Shaping a nanobody against a DinB-like protein

A histidine sits on a helix of a bacterial DinB-like domain-containing protein, with an aspartate a turn away and an arginine next door. That helix and a second one, bearing alanines, a leucine and several charged residues, form most of the site our nanobody faces.

Target sequence: MPRDVGLLHDQLHRAFTGPAWHGPSVRAVLAGVSATTAAAHPIAGGHSIWEIAKHIAAWKAFVRRRIEGEPIESVAADDDWPAVGEASDAAWTDALADLESAHEKLLATVAGLDAGRLAAPLASEPGTTETVYTTVLGIVQHDLYHAGQMAVLKRAAGSGDDR

Starting nanobody: EVQLVESGGGLVQTGGSLRLSCTASGSISIFFVMGWYRQVPGTQYELVAGIFKTGNKVYEDSVKGRFTISRDNAKNTLYLQMNSLKPEDTGMYYCAGYDRETLEASWGQGTQVTVSS

The predicted pose of the binder on its target:
């Protein structure tokens, strides 16, 4: 019989690696994305795929640290949305590797959770209230929310080539 | 239903080494991920190292370069080689494995590691 922690772990895995319940997983949407496409800002005022990938990785790391007891109550803007430096192929490869590592570390941490902790409070942004459960489920939602954004950006960056 | 039993803990001086073993009552190849977790009483569990069925390994930043996780599927045993030990590595070390097909984790009862100044 599945345990509540195992069910959350399964959802984390599906949202990132796939298959997601709906739409592409994070890994699926990033498949085949070049450094040039990742760095582009095809929607005025919006983030690039690269900025979103770094943002996802950062929040997987923050969530993991909170689960392990670090009292991170606020996240500075530069940590929330880490800057993309010079947009090289090597830097994009490194960003993807960092994202995979952050995800795998989070999966391993969640695999070790005791079910009794799910209702336990965690550090969260001022004016919010989070538990271990809402935080882990929140990262599942966060992955798919941003996978949808990246899917749109990917199409926008490539739409001129269809003709 | 797979039982896990840790061994190899003990008292060691700063800079020393220990090798932890985790022996399973059944095949460890069933686990999507196995890991070593540590706890000082009154604190949360901290991931130390994990190894995925794929062979991918992850390490907590504070142990990277000093600790090595490995497994021997033929012996149904997970290992943690701990080198350059520090007092902050002191804690109860647990082995756990997660099976994605059953959505269940198996835990050992832990082995104490104490690093003296």
């Amino acid at each position: 019989m599945p345990r509540d922690v195992g069910l959350l772990h399964d959802q984390l895995h599906r949202a990132f690696t796939g298959p997601a319940w709906h739409g592409p997983s994070v890994r699926a949407v990033l498949a085949g994305v070049s450094a040039t496409t990742a760095a582009a800002h095809p929607i005025a005022g919006g983030h690039s795929i690269w900025e979103i990938a770094k943002h996802i990785a950062a929040w997987k790391a923050f969530v993991r640290r909170r689960i392990e007891g670090e009292p991170i109550e606020s996240v500075a803007a530069d940590d929330d949305w880490p800057a993309v430096g010079e947009a090289s192929d090597a830097a994009w490869t490194d960003a993807l590797a960092d994202l995979e590592s952050a995800h795998e570390k989070l999966l391993a941490t969640v695999a070790g959770l005791d079910a009794g902790r799910l209702a336990a409070p965690l550090a969260s942004e001022p004016g919010t209230t989070e538990t271990v459960y809402t935080t882990v489920l929140g990262i599942v939602q966060h992955d798919l929310y941003h996978a949808g954004q990246m899917a749109v950006l990917k199409r926008a960056a490539g739409s001129g080539d269809d003709r | 239903e797979v039982q896990l039993v840790e061994s190899g803990g003990g008292l060691v001086q700063t800079g020393g080494s220990l090798r932890l073993s985790c022996t399973a009552s059944g095949s460890i190849s069933i686990f999507f991920v196995m890991g070593w977790y540590r706890q000082v009483p009154g604190t949360q569990y901290e991931l130390v190292a994990g190894i995925f069925k794929t062979g991918n390994k992850v390490y907590e930043d504070s142990v990277k370069g000093r600790f090595t996780i490995s497994r021997d599927n033929a012996k149904n045993t997970l290992y943690l080689q701990m080198n350059s030990l520090k007092p902050e590595d002191t804690g109860m070390y647990y082995c756990a494995g997660y099976d994605r097909e059953t959505l269940e984790a198996s835990w050992g009862q832990g082995t104490q590691v104490t690093v003296s100044s």

Numbering is sequential along each chain and follows no antibody scheme. However believable, the structures and binding effects here are computed, not measured. Each variant is built from and compared with the current lead, initially the starting nanobody.

Problem: What does F52K+N56A+V58Q do in the nanobody's CDR2?

Solution: Predicted binding is sharply reduced. In the current lead, Phe52 rests against the target's Glu104 and Leu107, Asn56 hydrogen-bonds to that glutamate, and Val58 touches both it and target Lys105. The variant cannot be placed reliably, and no single substitution can be blamed.

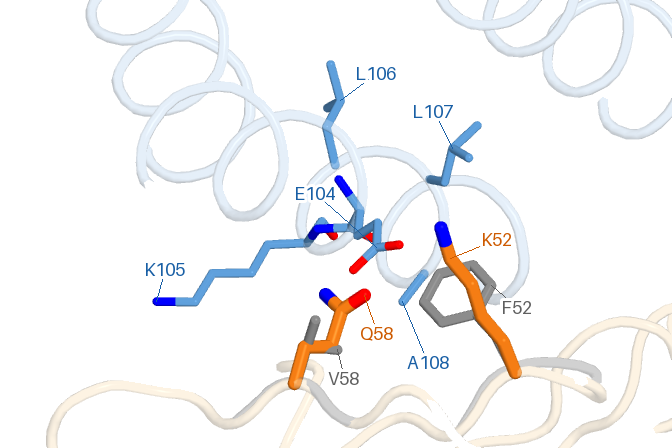
V58Q and F52K overlaid on the earlier pose near target Glu104, Lys105 and Leu107, with old side chains gray, new ones orange and target residues blue. Here and below, any dashes link polar atoms that lie close in one sampled model; the discussion ignores those that don't recur across predictions.

Problem: How does F32Y in CDR1 fare?

Solution: Predicted affinity is higher, and this variant becomes the current lead. Like phenylalanine, Tyr32 lies against the target's His9, His13 and Leu107, but it also hydrogen-bonds to His13. The added hydroxyl probably supplies a polar partner for the histidine without sacrificing ring packing.

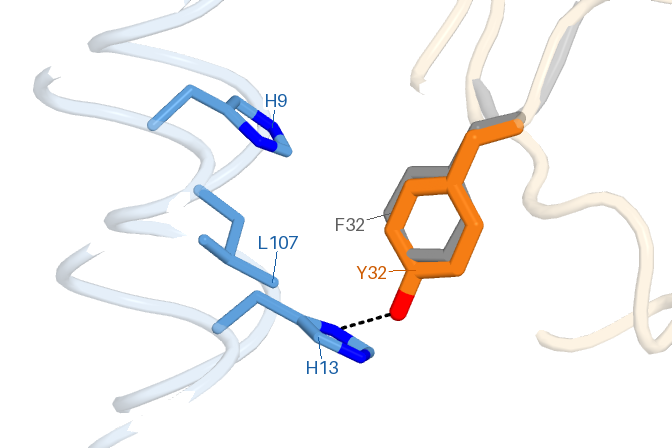
F32Y beside target His9, His13 and Leu107.

Problem: What follows from A105L in CDR3?

Solution: The variant is expected to be a much weaker binder and is set aside. Ala105 only grazes the target's Ala111, and with leucine no dependable binding arrangement emerges. The extra bulk may be hard to accommodate in this particular sequence, though the contacts do not settle that.

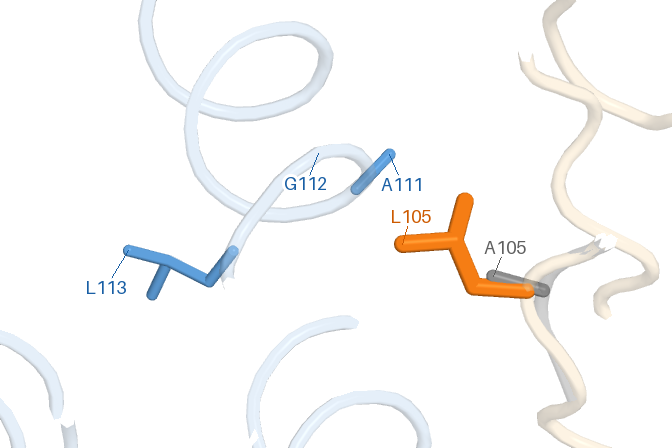
A105L overlaid on the earlier pose near target Ala111, Gly112 and Leu113.

Problem: Does T102I in CDR3 make a difference?

Solution: Predicted binding is essentially unchanged, and the current lead stays. Thr102 makes a backbone hydrogen bond to the target's Arg3, whereas isoleucine merely brushes that residue. The bond appears to contribute little.

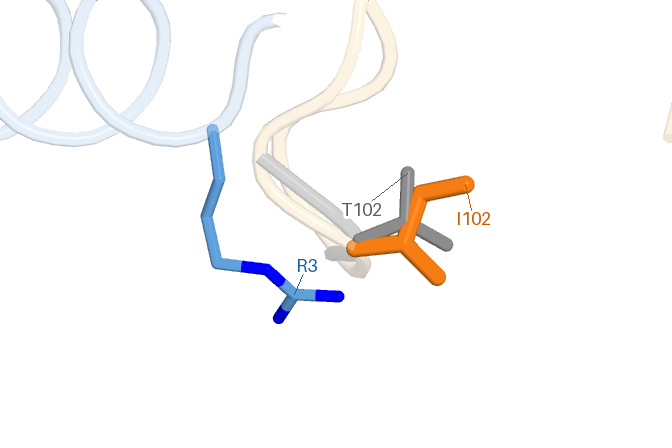
T102I next to target Arg3.

Problem: What about R100L in the same loop?

Solution: It is predicted to diminish binding. The nanobody's Arg100 forms a salt bridge with target Asp10 and leans on His13, although it also lies near the target's positively charged Arg14. Leucine keeps only the histidine contact, which suggests that the salt bridge is worth more than relief from the repulsion.

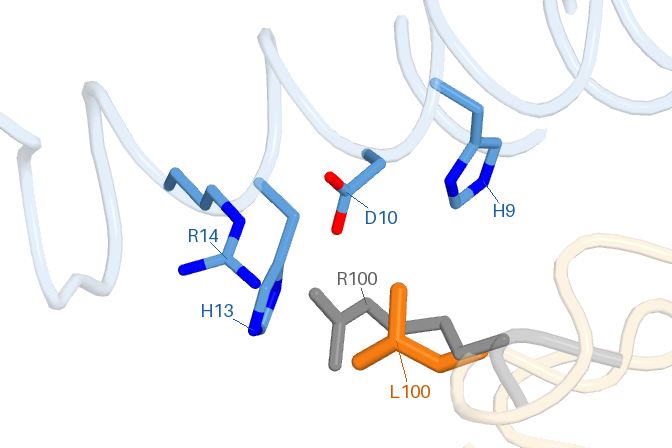
R100L among target His9, Asp10, His13 and Arg14.

Problem: How does N56D+V58I+Y98I, spanning CDR2 and CDR3, turn out?

Solution: Predicted affinity is far lower, with no trustworthy model of the complex. Aspartate would put a negative charge where Asn56 hydrogen-bonds to the target's Glu104, and Ile58 adds bulk nearby. The variant also loses Tyr98, which bonds to the backbone of target Gly6 and packs against Gly6, His9 and Ala111. Any of these could contribute.

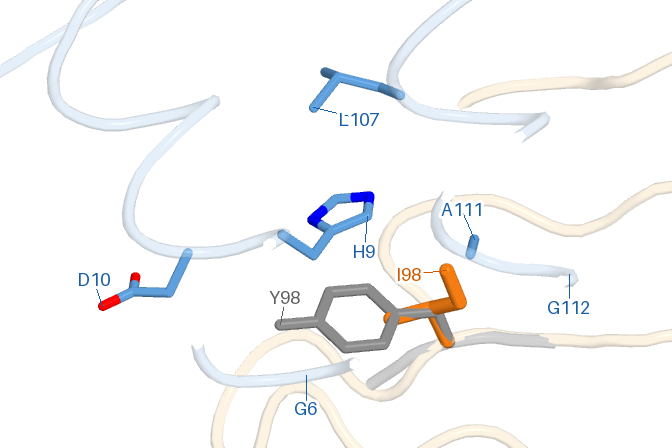
Y98I overlaid on the earlier pose near target Gly6, His9 and Ala111.

Problem: What is the effect of V33Y in CDR1?

Solution: It is predicted to be advantageous and is carried forward. Val33 scarcely reaches the target's His9, Ala108 and Ala111, while tyrosine settles against both alanines, plausibly filling space above their small side chains. Elsewhere, the nanobody's Tyr98 and Ala105 gain contact with target Met1. In exchange, its Tyr37 stops packing against Ala108, and its Gln44 and Leu47 lose contacts with target Glu68.

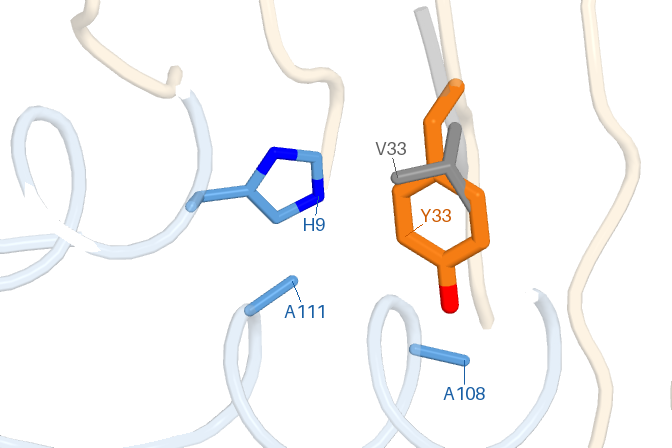
V33Y with target His9, Ala108 and Ala111.

Problem: How does CDR2 respond to F52I?

Solution: The substitution is predicted to be severely damaging. Phe52 covers the target's Glu104 and Leu107, and the isoleucine variant finds no convincing placement. Hydrophobicity alone seems insufficient, perhaps because a short, branched side chain cannot match the reach of a flat ring.

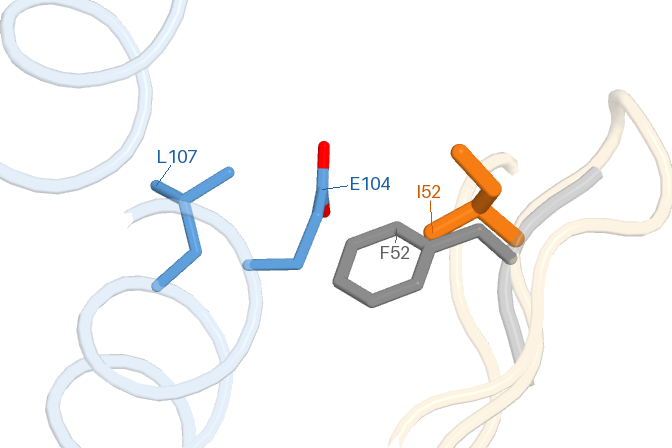
F52I beside target Glu104 and Leu107.

Problem: What happens with L103N in CDR3?

Solution: Predicted binding is greatly reduced. Leu103 lies against the target's Asp10, and with asparagine the nanobody's position becomes uncertain. The two side chains are similar in size, so the loss of nonpolar surface is a likely cause.

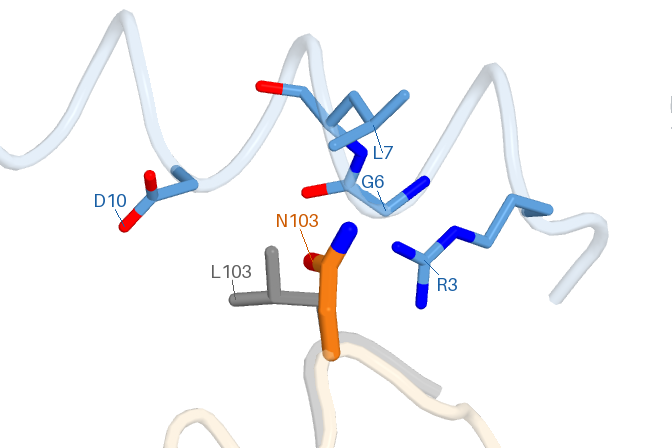
L103N overlaid on the earlier pose near target Gly6, Leu7 and Asp10.

Problem: What does F52K do on its own?

Solution: This variant is expected to be a far weaker binder. Lysine could in principle pair with the target's Glu104, yet no reliable complex appears. Losing the ring that covers this glutamate and target Leu107 is the simplest explanation, and it fits the isoleucine result too.

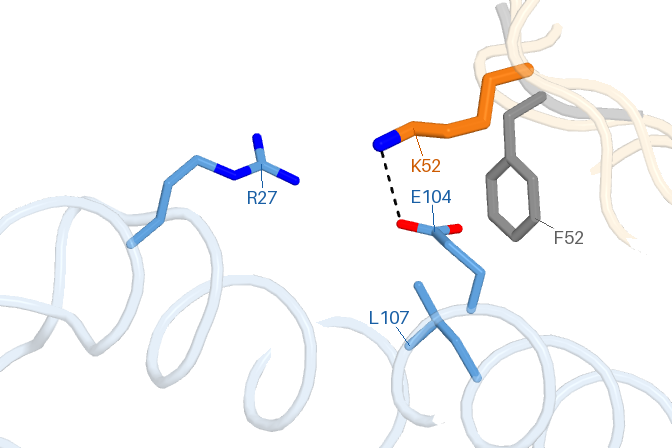
F52K with target Arg27, Glu104 and Leu107.

Problem: Does T54S in CDR2 matter?

Solution: It is predicted to be tolerated, with no clear gain, so the current lead stands. Thr54 has no consistent partner, and serine only skims the target's Glu104. A methyl group at the rim of the interface probably matters little.

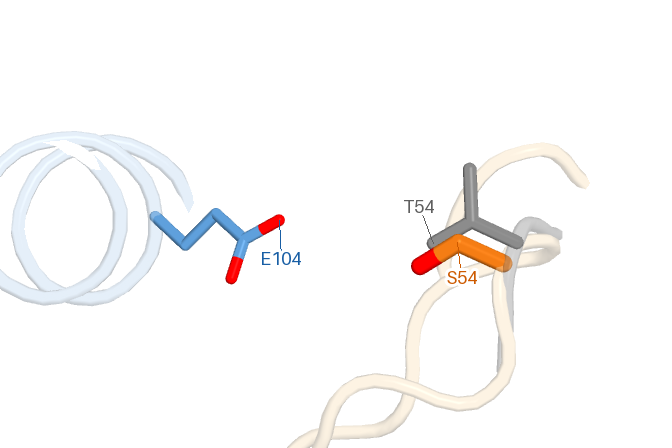
T54S near target Glu104.

Problem: How does T102I behave now that the nanobody carries Tyr33?

Solution: Predicted affinity is again about the same, and threonine stays. This time isoleucine preserves the hydrogen bond to target Arg3, which uses the nanobody's backbone and needs no particular side chain. In the framework, Gln44 gains a bond to the backbone of target Ile67, while Glu60 approaches the target's like-charged Glu68.

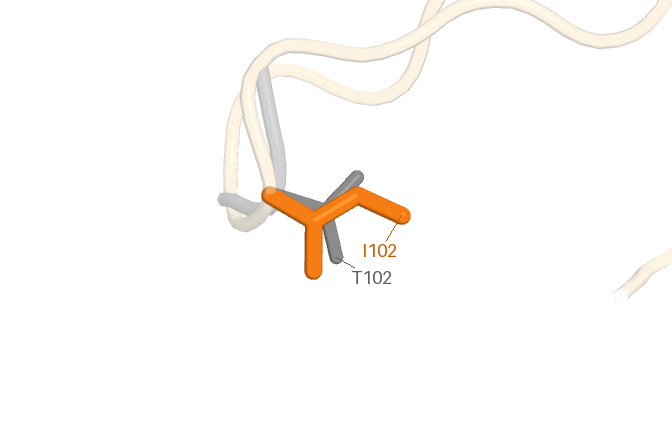
T102I, with no target residue close enough to be drawn.

Problem: What comes of the reversal Y32F?

Solution: It is predicted to diminish binding steeply. Tyr32 touches and hydrogen-bonds to the target's His13, and without its hydroxyl there is no well-defined complex. That supports a role for the bond, although the starting nanobody does dock with Phe32, so the size of the penalty seems to depend on the surrounding sequence.

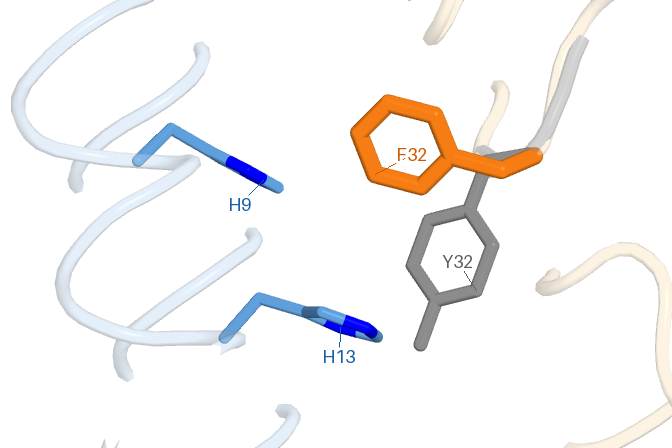
Y32F overlaid on the earlier pose near target His9 and His13.

Problem: What does Y33F+F52P+Y98K, touching every CDR, produce?

Solution: Predicted affinity is much lower, and the nanobody docks differently. Its residue 33 leaves the alanines for the target's Glu100 and Glu104. Pro52 only brushes target Ala97 and Ser101, replacing the ring's contacts with Glu104 and Leu107. Residue 98 abandons the target's Met1, Gly6 and His9 to touch Arg27 and form salt bridges with Glu100 and Glu104. These charge pairs apparently cannot replace the original interface, though the substitutions' separate effects are unresolved.

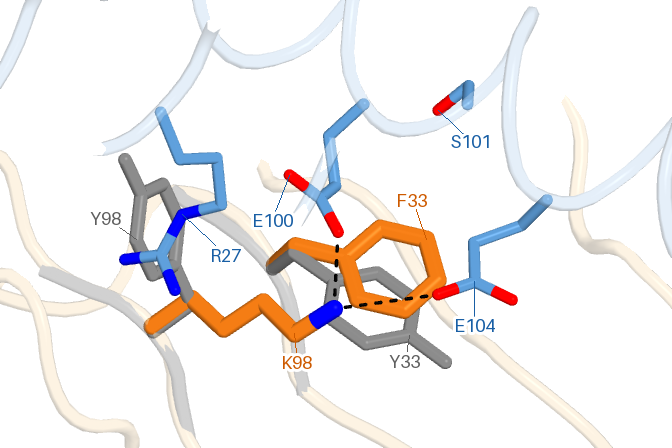
Y98K and Y33F near target Arg27, Glu100 and Glu104, with the old binder overlaid on the new pose.

Problem: How does R100S in CDR3 compare with the current lead?

Solution: It is predicted to be highly damaging, leaving no credible placement. Serine cannot reproduce arginine's salt bridge to target Asp10 and is probably too short to reach target His13. Leucine retains the histidine contact, which may explain its milder penalty.

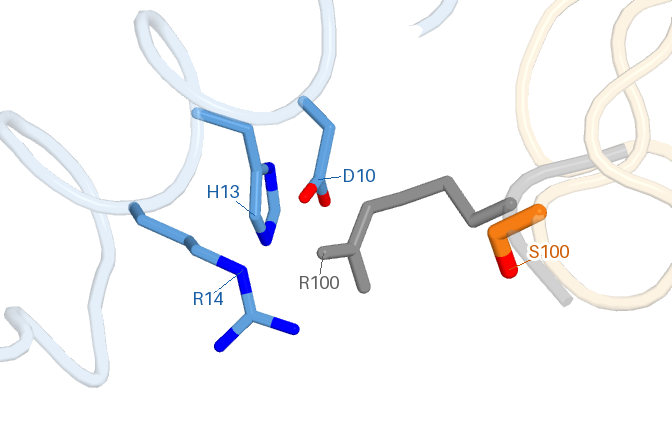
R100S overlaid on the earlier pose near target Asp10, His13 and Arg14.

Problem: And L103V, further along CDR3?

Solution: Predicted binding is reduced, so leucine stays. Valine contacts the target's Gly6 and Leu7 in place of Asp10. It does less harm than asparagine, suggesting that nonpolar character helps here and that leucine's extra length helps further.

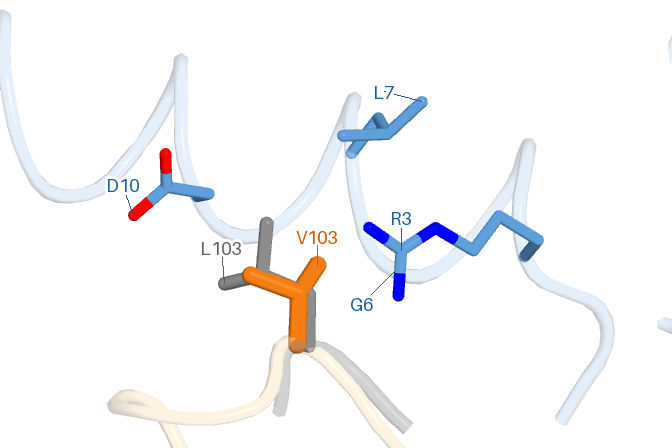
L103V among target Arg3, Gly6, Leu7 and Asp10.

Problem: What results from Y33L+T54S+A105L?

Solution: The combination is predicted to boost binding and becomes the current lead. Leu33 keeps tyrosine's contact with target Ala108 but gives up Ala111, while residue 105 trades the target's Met1 for Val5 and Ala111. Position 54 still has no steady partner. The nanobody's Tyr37 regains its packing against Ala108, and its Tyr98 loses Met1.

Recall that A105L alone, in a nanobody with Val33, is predicted to be very damaging. The two leucines may share the alanine patch in a way that the earlier pair cannot, but no variant isolates the source of the gain.

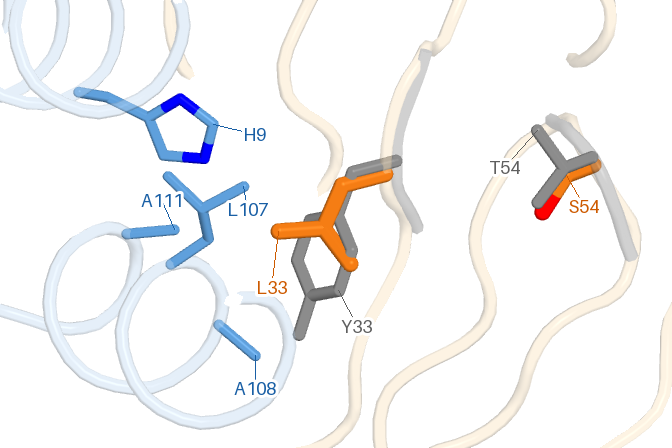
Y33L and T54S with target His9, Leu107, Ala108 and Ala111.

The best design overall carries F32Y+V33L+T54S+A105L, with a confidently modelled interface and much higher predicted affinity than the start.

Final sequence: EVQLVESGGGLVQTGGSLRLSCTASGSISIFYLMGWYRQVPGTQYELVAGIFKSGNKVYEDSVKGRFTISRDNAKNTLYLQMNSLKPEDTGMYYCAGYDRETLELSWGQGTQVTVSS

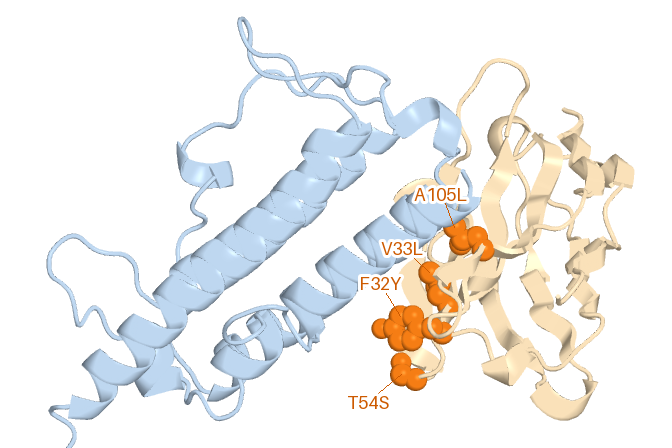
The final complex, with the target pale blue, the nanobody pale orange and side chains that differ from the start as orange spheres.

For this target, the predictions favor a binder that engages His13 with both a hydrogen-bonding tyrosine at position 32 and an arginine at 100, the latter also pairing with target Asp10. They favor phenylalanine at 52 over the target's Glu104 and Leu107, and leucine at 103 against Asp10. Leucines at 33 and 105, taken together, suit the target's nonpolar Val5, Ala108 and Ala111. The nanobody's Asn56, Val58 and Tyr98 look worth keeping, though they are changed only in combinations, while positions 54 and 102 accept the substitutions tried.

The predictions disfavor removing the ring at 52, the hydroxyl at 32 or the long, positive side chain at 100, and making residue 103 shorter or polar. They also caution against enlarging residue 105 without considering what else occupies the alanine patch.